Mutations in a nanobody against an Acholeplasmataceae methyltransferase

Target, methylated-DNA--[protein]-cysteine S-methyltransferase: MLYYDLYTYKSWQFLILASDFGLRSIDLYDNQDLSSYMKLDIKTRVFKDALNDYFKGIPFPSDLKLDLLGTDFQKKVWQALLTIPFGKTRSYKDIAQAIGSPKAYQAVGNAVGKNPILVCVPCHRIITADGHLGGFSSDIQLKIELLNLEGSSFI

Starting nanobody: QVQLVETGGGLVQAGGSLRLSCATSGFIKGANAMGWYRQAPGKERELVASIFLSGLIAYADSVKGRFTISRDNAKNTISLEMNSLKPDDTAVYYCNIKTGGYRGYDNWGQGTQVTVSS

This is the structural model for those sequences.
């Protein structure tokens, strides 16, 4: 069973999905069908509050339970993303090195793009080695907003 | 502020074994990642092995099957068992902990030399 809630920040709406095991997804809401999900505040409140606190400049708690579903490689990439501190950035090369596959740049980029938990798993903290914003296939304005909120430097 | 002290390095013949240990000044439970990196002369620092917060372990391809990382939360230690050592394993080995929370930073030890003679 998946539980849902919606969270609005400026012009962005986020769909929060939680399982009984933890936070499953945060994605941009664009009127997806929610009929298979349950609205039950006690199942989603801790995650909605964490997201709200994040937009106030408070990092996500490190002990927040995440329910990451993916391949072993994808999970390694997402776990490496979670090691990037609030207000800091890394490159795809840094992530490839952190998972022991230093030449796997394209595969790392693919896994970063498949991040199931926007904001919390901080794919927005990936920029190019020379400091350029790079790609953010979902919403480049959201990436800029998150980096500015965190006080990160980029070109 | 976490201090890290590596021990167990030294000179060993090819095919031999070493066990590295890293004592930490703080609790390692809840760290976002912890592990071992190495740097050979003239090369960039590279991952050897890492334990992520979830318990997922990553190894460098070059050490898979030969090295084993473990942690002891009660003793606040991180260990690397290195078997079937090769001359290419010669490097300074560094313990690393990536802390979470408001000030999540990389924490590095001073390093311990491992030299594998042929």
């Amino acid at each position: 069973m998946l539980y849902y809630d919606l969270y609005t920040y400026k012009s962005w709406q986020f769909l929060i999905l939680a399982s009984d095991f933890g936070l499953r997804s945060i994605d941009l809401y664009d009127n997806q069908d929610l009929s298979s999900y349950m609205k039950l505040d006690i199942k989603t409140r801790v995650f909605k509050d964490a997201l709200n606190d994040y937009f106030k400049g408070i990092p996500f708690p490190s002990d927040l339970k995440l329910d990451l579903l993916g391949t072993d490689f994808q999970k390694k990439v997402w776990q490496a993303l979670l090691t990037i501190p609030f207000g800091k950035t890394r490159s795809y090369k840094d992530i490839a090195q952190a998972i022991g596959s230093p030449k796997a740049y394209q595969a790392v980029g693919n896994a970063v793009g498949k991040n199931p938990i926007l904001v919390c798993v901080p794919c927005h903290r990936i920029i190019t080695a020379d400091g350029h914003l790079g790609g953010f296939s979902s919403d480049i304005q959201l990436k800029i907003e998150l980096l500015n909120l965190e006080g990160s430097s980029f070109i | 502020q976490v201090q890290l002290v590596e021990t167990g390095g030294g000179l060993v013949q090819a095919g031999g074994s070493l066990r590295l240990s890293c004592a930490t000044s703080g609790f390692i439970k809840g760290a976002n990642a912890m592990g071992w990196y190495r740097q050979a002369p003239g090369k960039e620092r590279e991952l050897v092995a890492s334990i992520f917060l979830s318990g997922l372990i990553a190894y460098a391809d070059s050490v898979k099957g030969r090295f084993t990382i473990s942690r002891d939360n009660a003793k606040n230690t991180i260990s690397l068992e290195m078997n079937s050592l090769k001359p290419d394993d010669t490097a300074v080995y560094y313990c690393n902990i990536k802390t979470g929370g408001y000030r999540g930073y990389d924490n590095w030890g001073q390093g311990t030399q491992v030299t594998v003679s042929s």

The site comprised helical target residues from K75 to T83 and K93 to I99, plus nearby loops. Binder CDR2 lay against the first stretch, with CDR1 and CDR3 meeting at target T83. In the framework, L47 touched target I99 and G100, while E44 formed a salt bridge with target K93 and a hydrogen bond with Q97. Numbering is sequential along each chain, not by antibody convention, and all mutations were in the binder. Every structure and outcome here was computed, not measured. Each trial modified the best design so far, called the template.

Trial 1. Y102R replaced a CDR3 tyrosine that rested on target P59. It was predicted to destabilize the complex severely. No reliable pose emerged; a flexible, charged side chain may have been a poor substitute for a ring against proline.

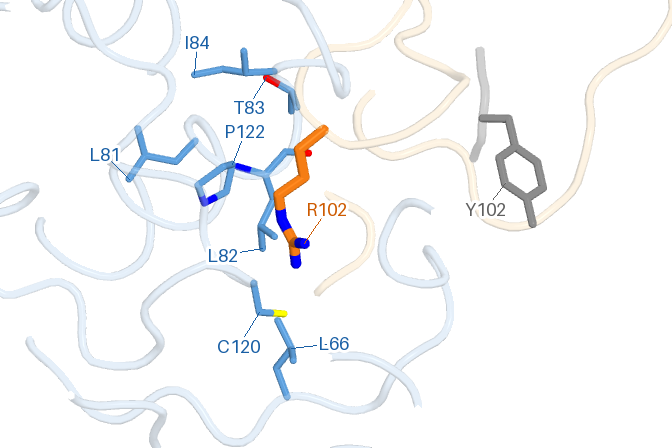
Y102R is overlaid on the template pose near target L82, T83 and I84, with the old side chain gray, the new one orange and target residues blue. Here and below, any dashes link polar atoms that lie close in one sampled model; some don't hold up in repeat predictions, and the text doesn't count them.

Trial 2. F52L changed a CDR2 ring lying across target Q79, A80 and T83, and G100A a CDR3 glycine with no steady contact. The pair underperformed badly in silico. Its placement was uncertain, possibly because leucine covered less of the helix.

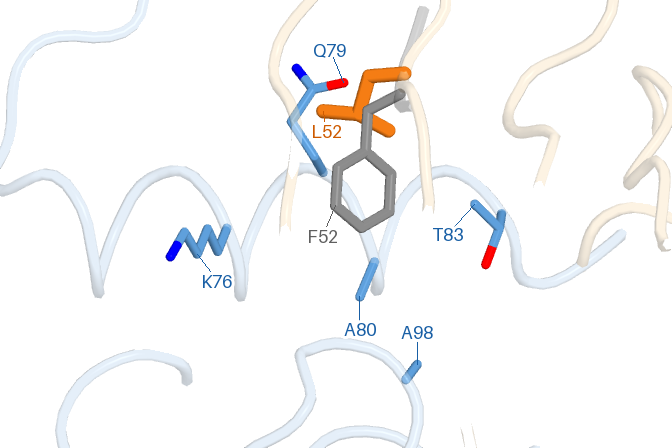
F52L is overlaid on the template pose beside target Q79, A80 and T83.

Trial 3. S54L and L56F enlarged two CDR2 residues, the first grazing target Q79 and the second lying against target K75 and K76. Predicted binding was much weaker, with no dependable pose. Leucine may have fitted the lysines' hydrocarbon stems better than a rigid ring did.

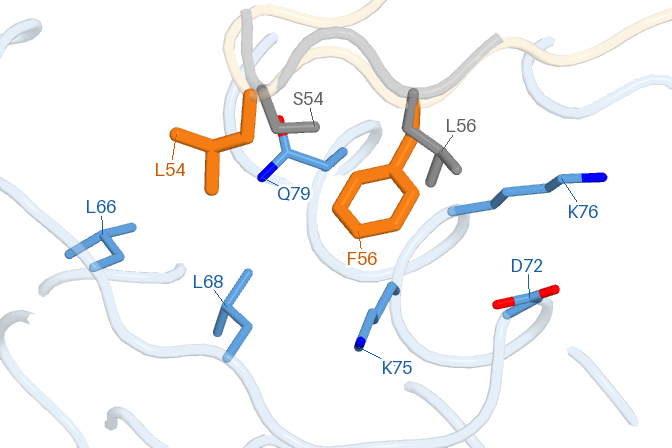
L56F and S54L appear with target K75, K76 and Q79.

Trial 4. F52S removed the ring over target Q79, A80 and T83, while Y59L replaced a CDR2 tyrosine that brushed target I99 and G100. The combination was predicted to be highly damaging. The binder could not be placed reliably, perhaps because serine offered little nonpolar surface.

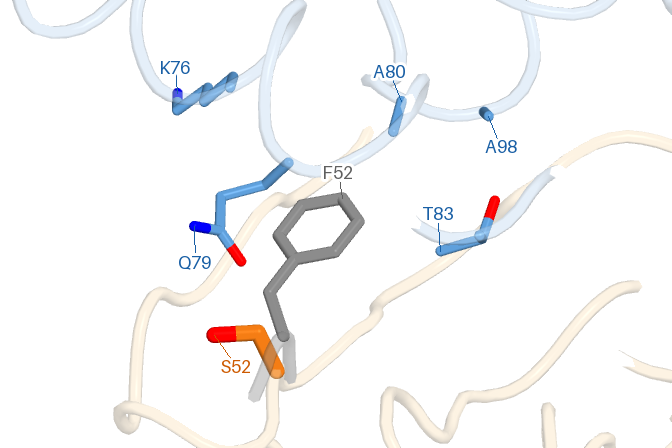
F52S is superposed on the template near target Q79, A80 and T83.

Trial 5. A58E put a charge where CDR2 touched target K76 and I99, and Y102R replaced the ring on target P59. This variant greatly underperformed in silico and had no convincing pose. Y102R alone had done likewise, so the effect of A58E remained unknown.

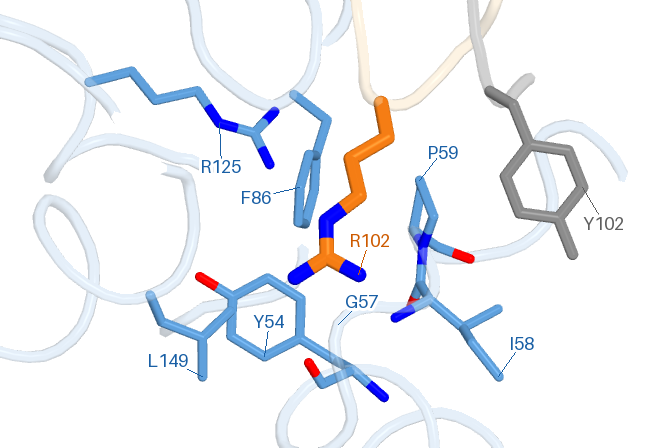
Y102R is overlaid on the template pose near target I58 and P59.

Trial 6. Y59L, at the light contact with target I99 and G100, was paired with G100V, at the binder glycine lacking a steady partner. The variant was predicted to bind more tightly and became the template. V100 packed against target T83 and P85, while L59 remained peripheral. Binder S54 gained packing against target Q79, but A58 lost it with target K76, and K98 with target T83. Valine plausibly supplied useful nonpolar surface, although neither mutation was tested alone.

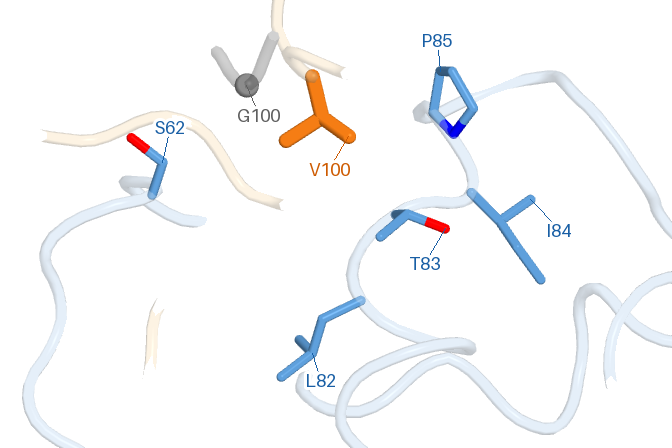
G100V is shown with target T83, I84 and P85.

Trial 7. L53A shortened a CDR2 residue skimming target S62 and Q79, and S54Y enlarged the serine against Q79. Marked destabilization of the complex was predicted. A53 still grazed Q79, while Y54 touched target L66 and Q79 and made hydrogen bonds to Q79 and the target L64 backbone. Binder K98 also regained target T83. These added contacts did not explain the result.

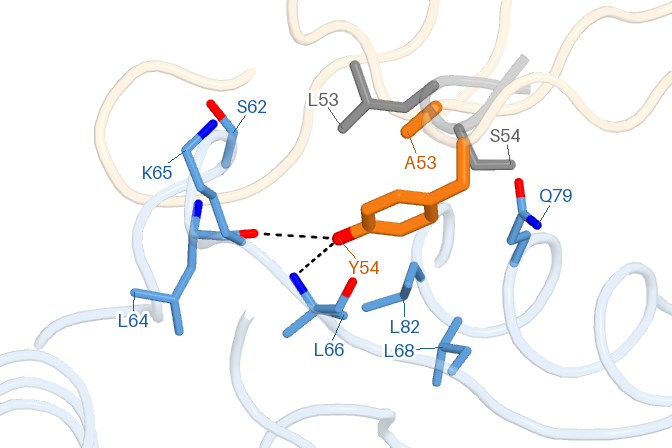
S54Y and L53A appear with target S62, L64, L66 and Q79.

Trial 8. G104F added a ring at a CDR3 position with no persistent target contact. It outperformed the template in silico and was carried forward. F104 found no steady partner either, but binder Y105 gained packing against target P85, while S54 loosened from target Q79. The benefit may have been indirect, since replacing glycine can restrict a loop's shape.

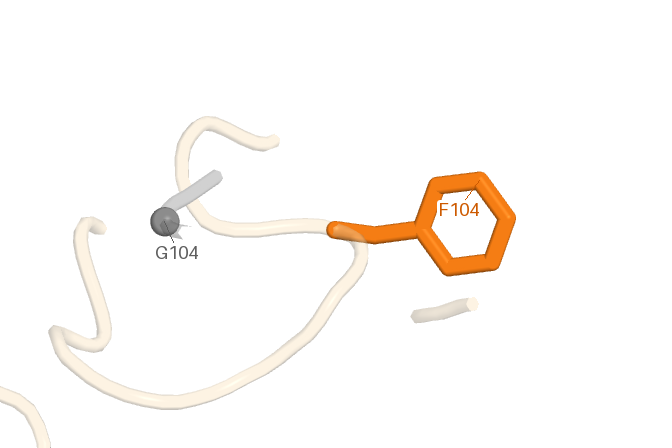
G104F is shown with the earlier binder overlaid on the new pose and no target residue close enough to draw.

Trial 9. F52W enlarged the ring that now covered target Q79 and A80. The mutation was predicted to be very damaging. No trustworthy pose remained, suggesting that the indole was too bulky for this patch of helix.

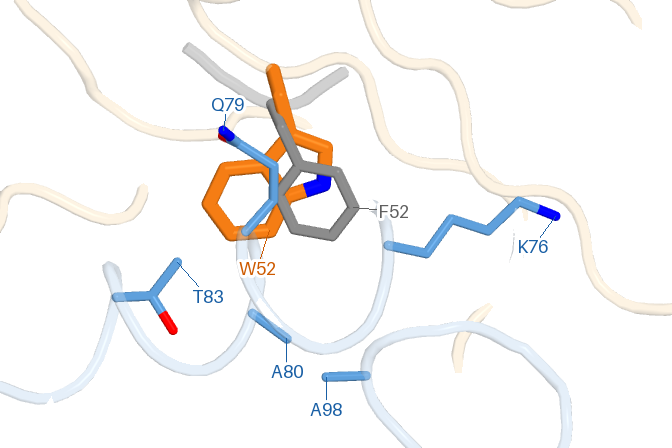
F52W is superposed on the template beside target Q79, A80 and T83.

Trial 10. A33T altered a CDR1 alanine in marginal contact with target T83. The variant was predicted to bind far more weakly. Its pose was unresolved; a branched side chain may have crowded the interface or neighboring binder residues.

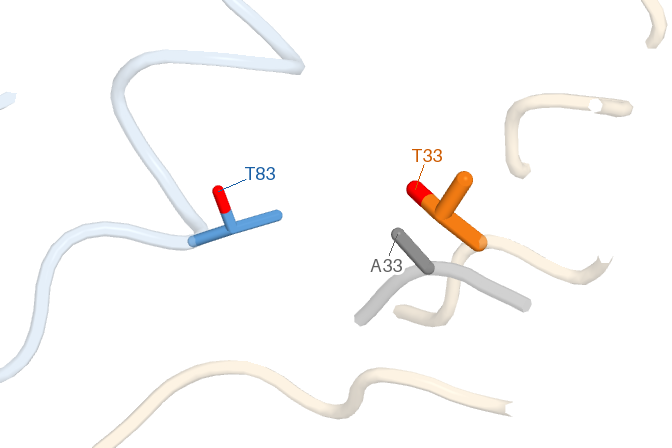
A33T appears beside target T83.

Trial 11. N32Q lengthened a CDR1 residue then only brushing target S62, L82 and T83. Y105T removed a tyrosine that lay on target P85 and hydrogen-bonded to the T83 backbone. Together they underperformed in silico. Q32 packed against target L82 and T83, and T105 had no steady contact, while binder Y102 reached target I58 and F104 reached P85. These gains may not have offset the tyrosine's lost interactions, or glutamine may have carried its own cost.

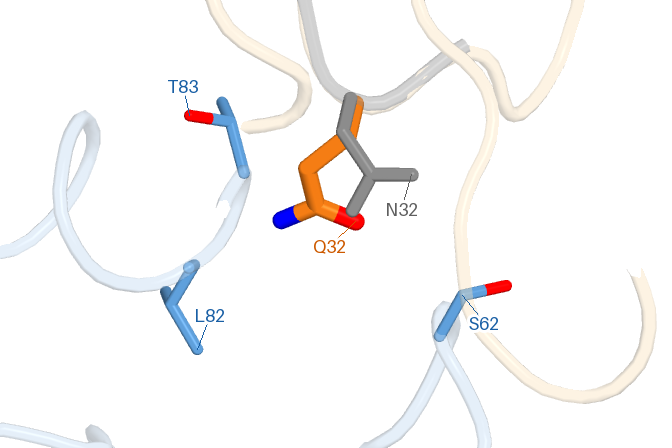
N32Q is shown with target S62, L82 and T83.

Trial 12. S54E changed the serine grazing target Q79, and A58L the alanine against target I99. The pair was predicted to destabilize the complex greatly. No reliable pose was found, and either the new charge or crowding at position 58 could have been responsible.

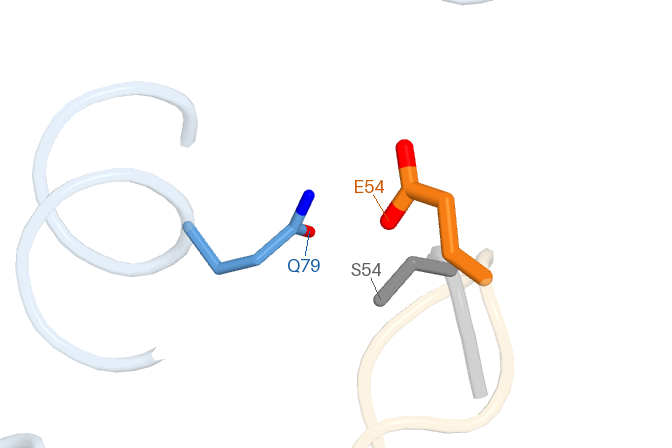
S54E is overlaid on the template pose beside target Q79.

Trial 13. L53R replaced the leucine skimming target S62 and Q79, and L56I the one against target K75 and K76. Much weaker binding was predicted. R53 hydrogen-bonded to target S62, and binder S54 to target Q79, but I56 retained only K75. Moving the side-chain branch may have sacrificed packing that new polar bonds could not replace.

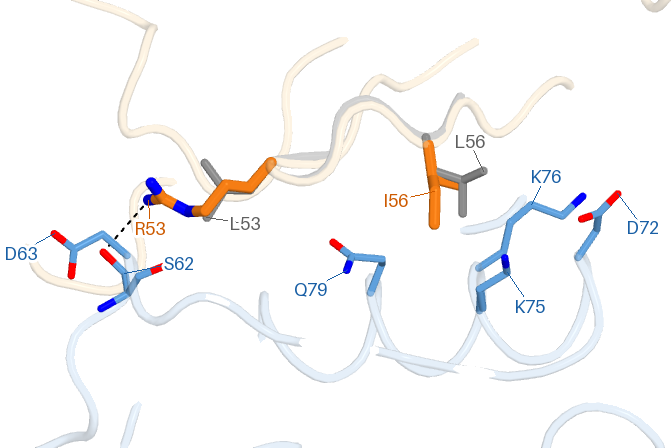
L56I and L53R appear with target S62, K75, K76 and Q79.

Trial 14. L59Y restored tyrosine at the slight contact with target I99 and G100, while V100S replaced the valine on target T83. In silico, the variant underperformed by a wide margin. Y59 stayed peripheral and S100 only grazed target S62 and L82, although binder N32 gained a hydrogen bond to the L82 backbone and A58 regained target K76. Lost valine packing seemed the likelier cause.

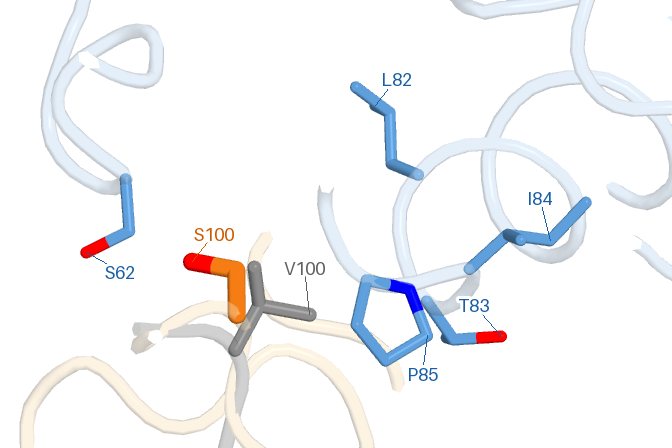
V100S is shown with target S62, L82, T83 and P85.

Trial 15. F52N, L53Y and L56H changed the ring on target Q79 and A80, the leucine brushing target S62 and Q79, and the leucine on target K75 and K76. The set was predicted to be severely damaging. It yielded no dependable pose, perhaps because the nonpolar face of CDR2 had become too polar.

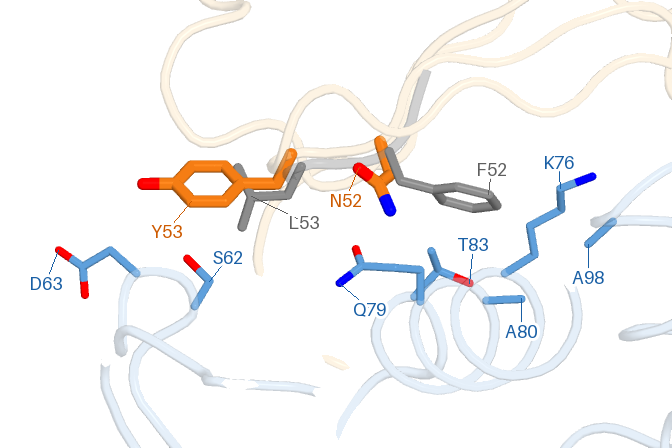
F52N and L53Y are superposed on the template near target S62, Q79 and A80.

Trial 16. N32Y, F52Y and A58W enlarged residues that respectively grazed target S62, L82 and T83, covered Q79 and A80, and touched I99. A large loss of complex stability was predicted. Placement was uncertain, and the combined bulk may have kept the surfaces apart.

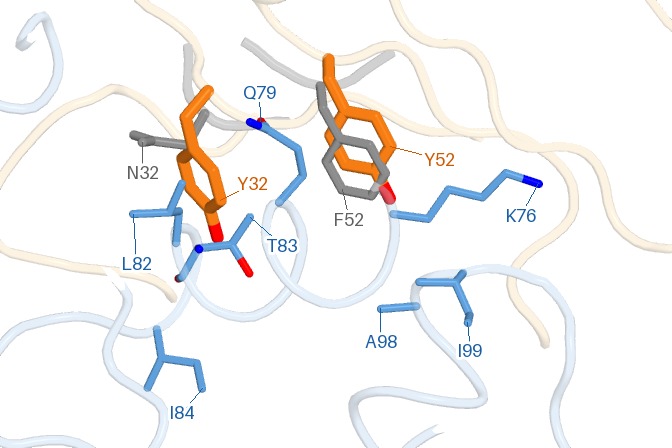
F52Y and N32Y are overlaid on the template pose near target Q79, L82 and T83.

Trial 17. K98I, R103G and Y105T altered CDR3. The lysine had lightly touched target T83, the arginine had no steady partner, and the tyrosine had engaged target P85 and the T83 backbone. The combination was predicted to be advantageous and became the template. I98 packed against T83 and binder F104 against P85, while G103 and T105 made no lasting contacts. Binder N32 hydrogen-bonded to the target L82 backbone and S54 settled against target Q79, but E44 lost its bonds to target K93 and Q97. Since Y105T and the F104 contact also occurred in trial 11, isoleucine packing or reduced positive charge may have made the difference, though neither was isolated.

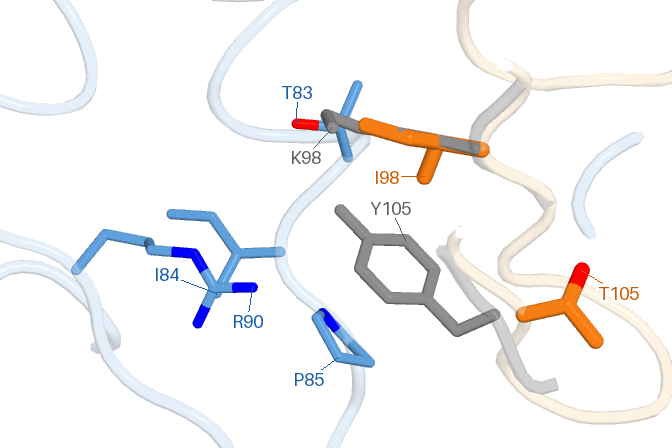
Y105T and K98I appear with target T83, I84, P85 and R90.

The best design came from trial 17 and carried Y59L, K98I, G100V, R103G, G104F and Y105T. It far outperformed the starting nanobody in silico, with a confidently predicted interface.

Final sequence: QVQLVETGGGLVQAGGSLRLSCATSGFIKGANAMGWYRQAPGKERELVASIFLSGLIALADSVKGRFTISRDNAKNTISLEMNSLKPDDTAVYYCNIITVGYGFTDNWGQGTQVTVSS

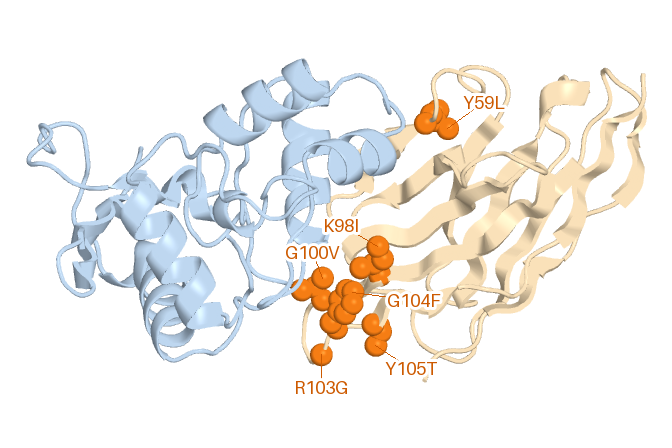
The final complex is shown with the target pale blue, the binder pale orange and side chains that differ from the start as orange spheres.

Against this target, the predictions favored closely fitted, mostly nonpolar contacts. In CDR2, that meant phenylalanine at 52 over target Q79 and A80, leucine at 56 against target K75 and K76, and small residues at 54 and 58, with framework L47 on target I99 and G100. In CDR3, the favored design covered target T83 and P85 with hydrophobic I98, V100 and F104, while N32 in CDR1 supplied a hydrogen bond to the target L82 backbone.

The predictions argued directly against F52W, A33T and Y102R, each tested alone. Smaller or more polar residues at 52, replacements for L53 or L56, bulk at 54 or 58, and serine at 100 were also disfavored, though tested only in combinations. Extra hydrogen bonds did not ensure tighter predicted binding, and the best design did without the E44 salt bridge.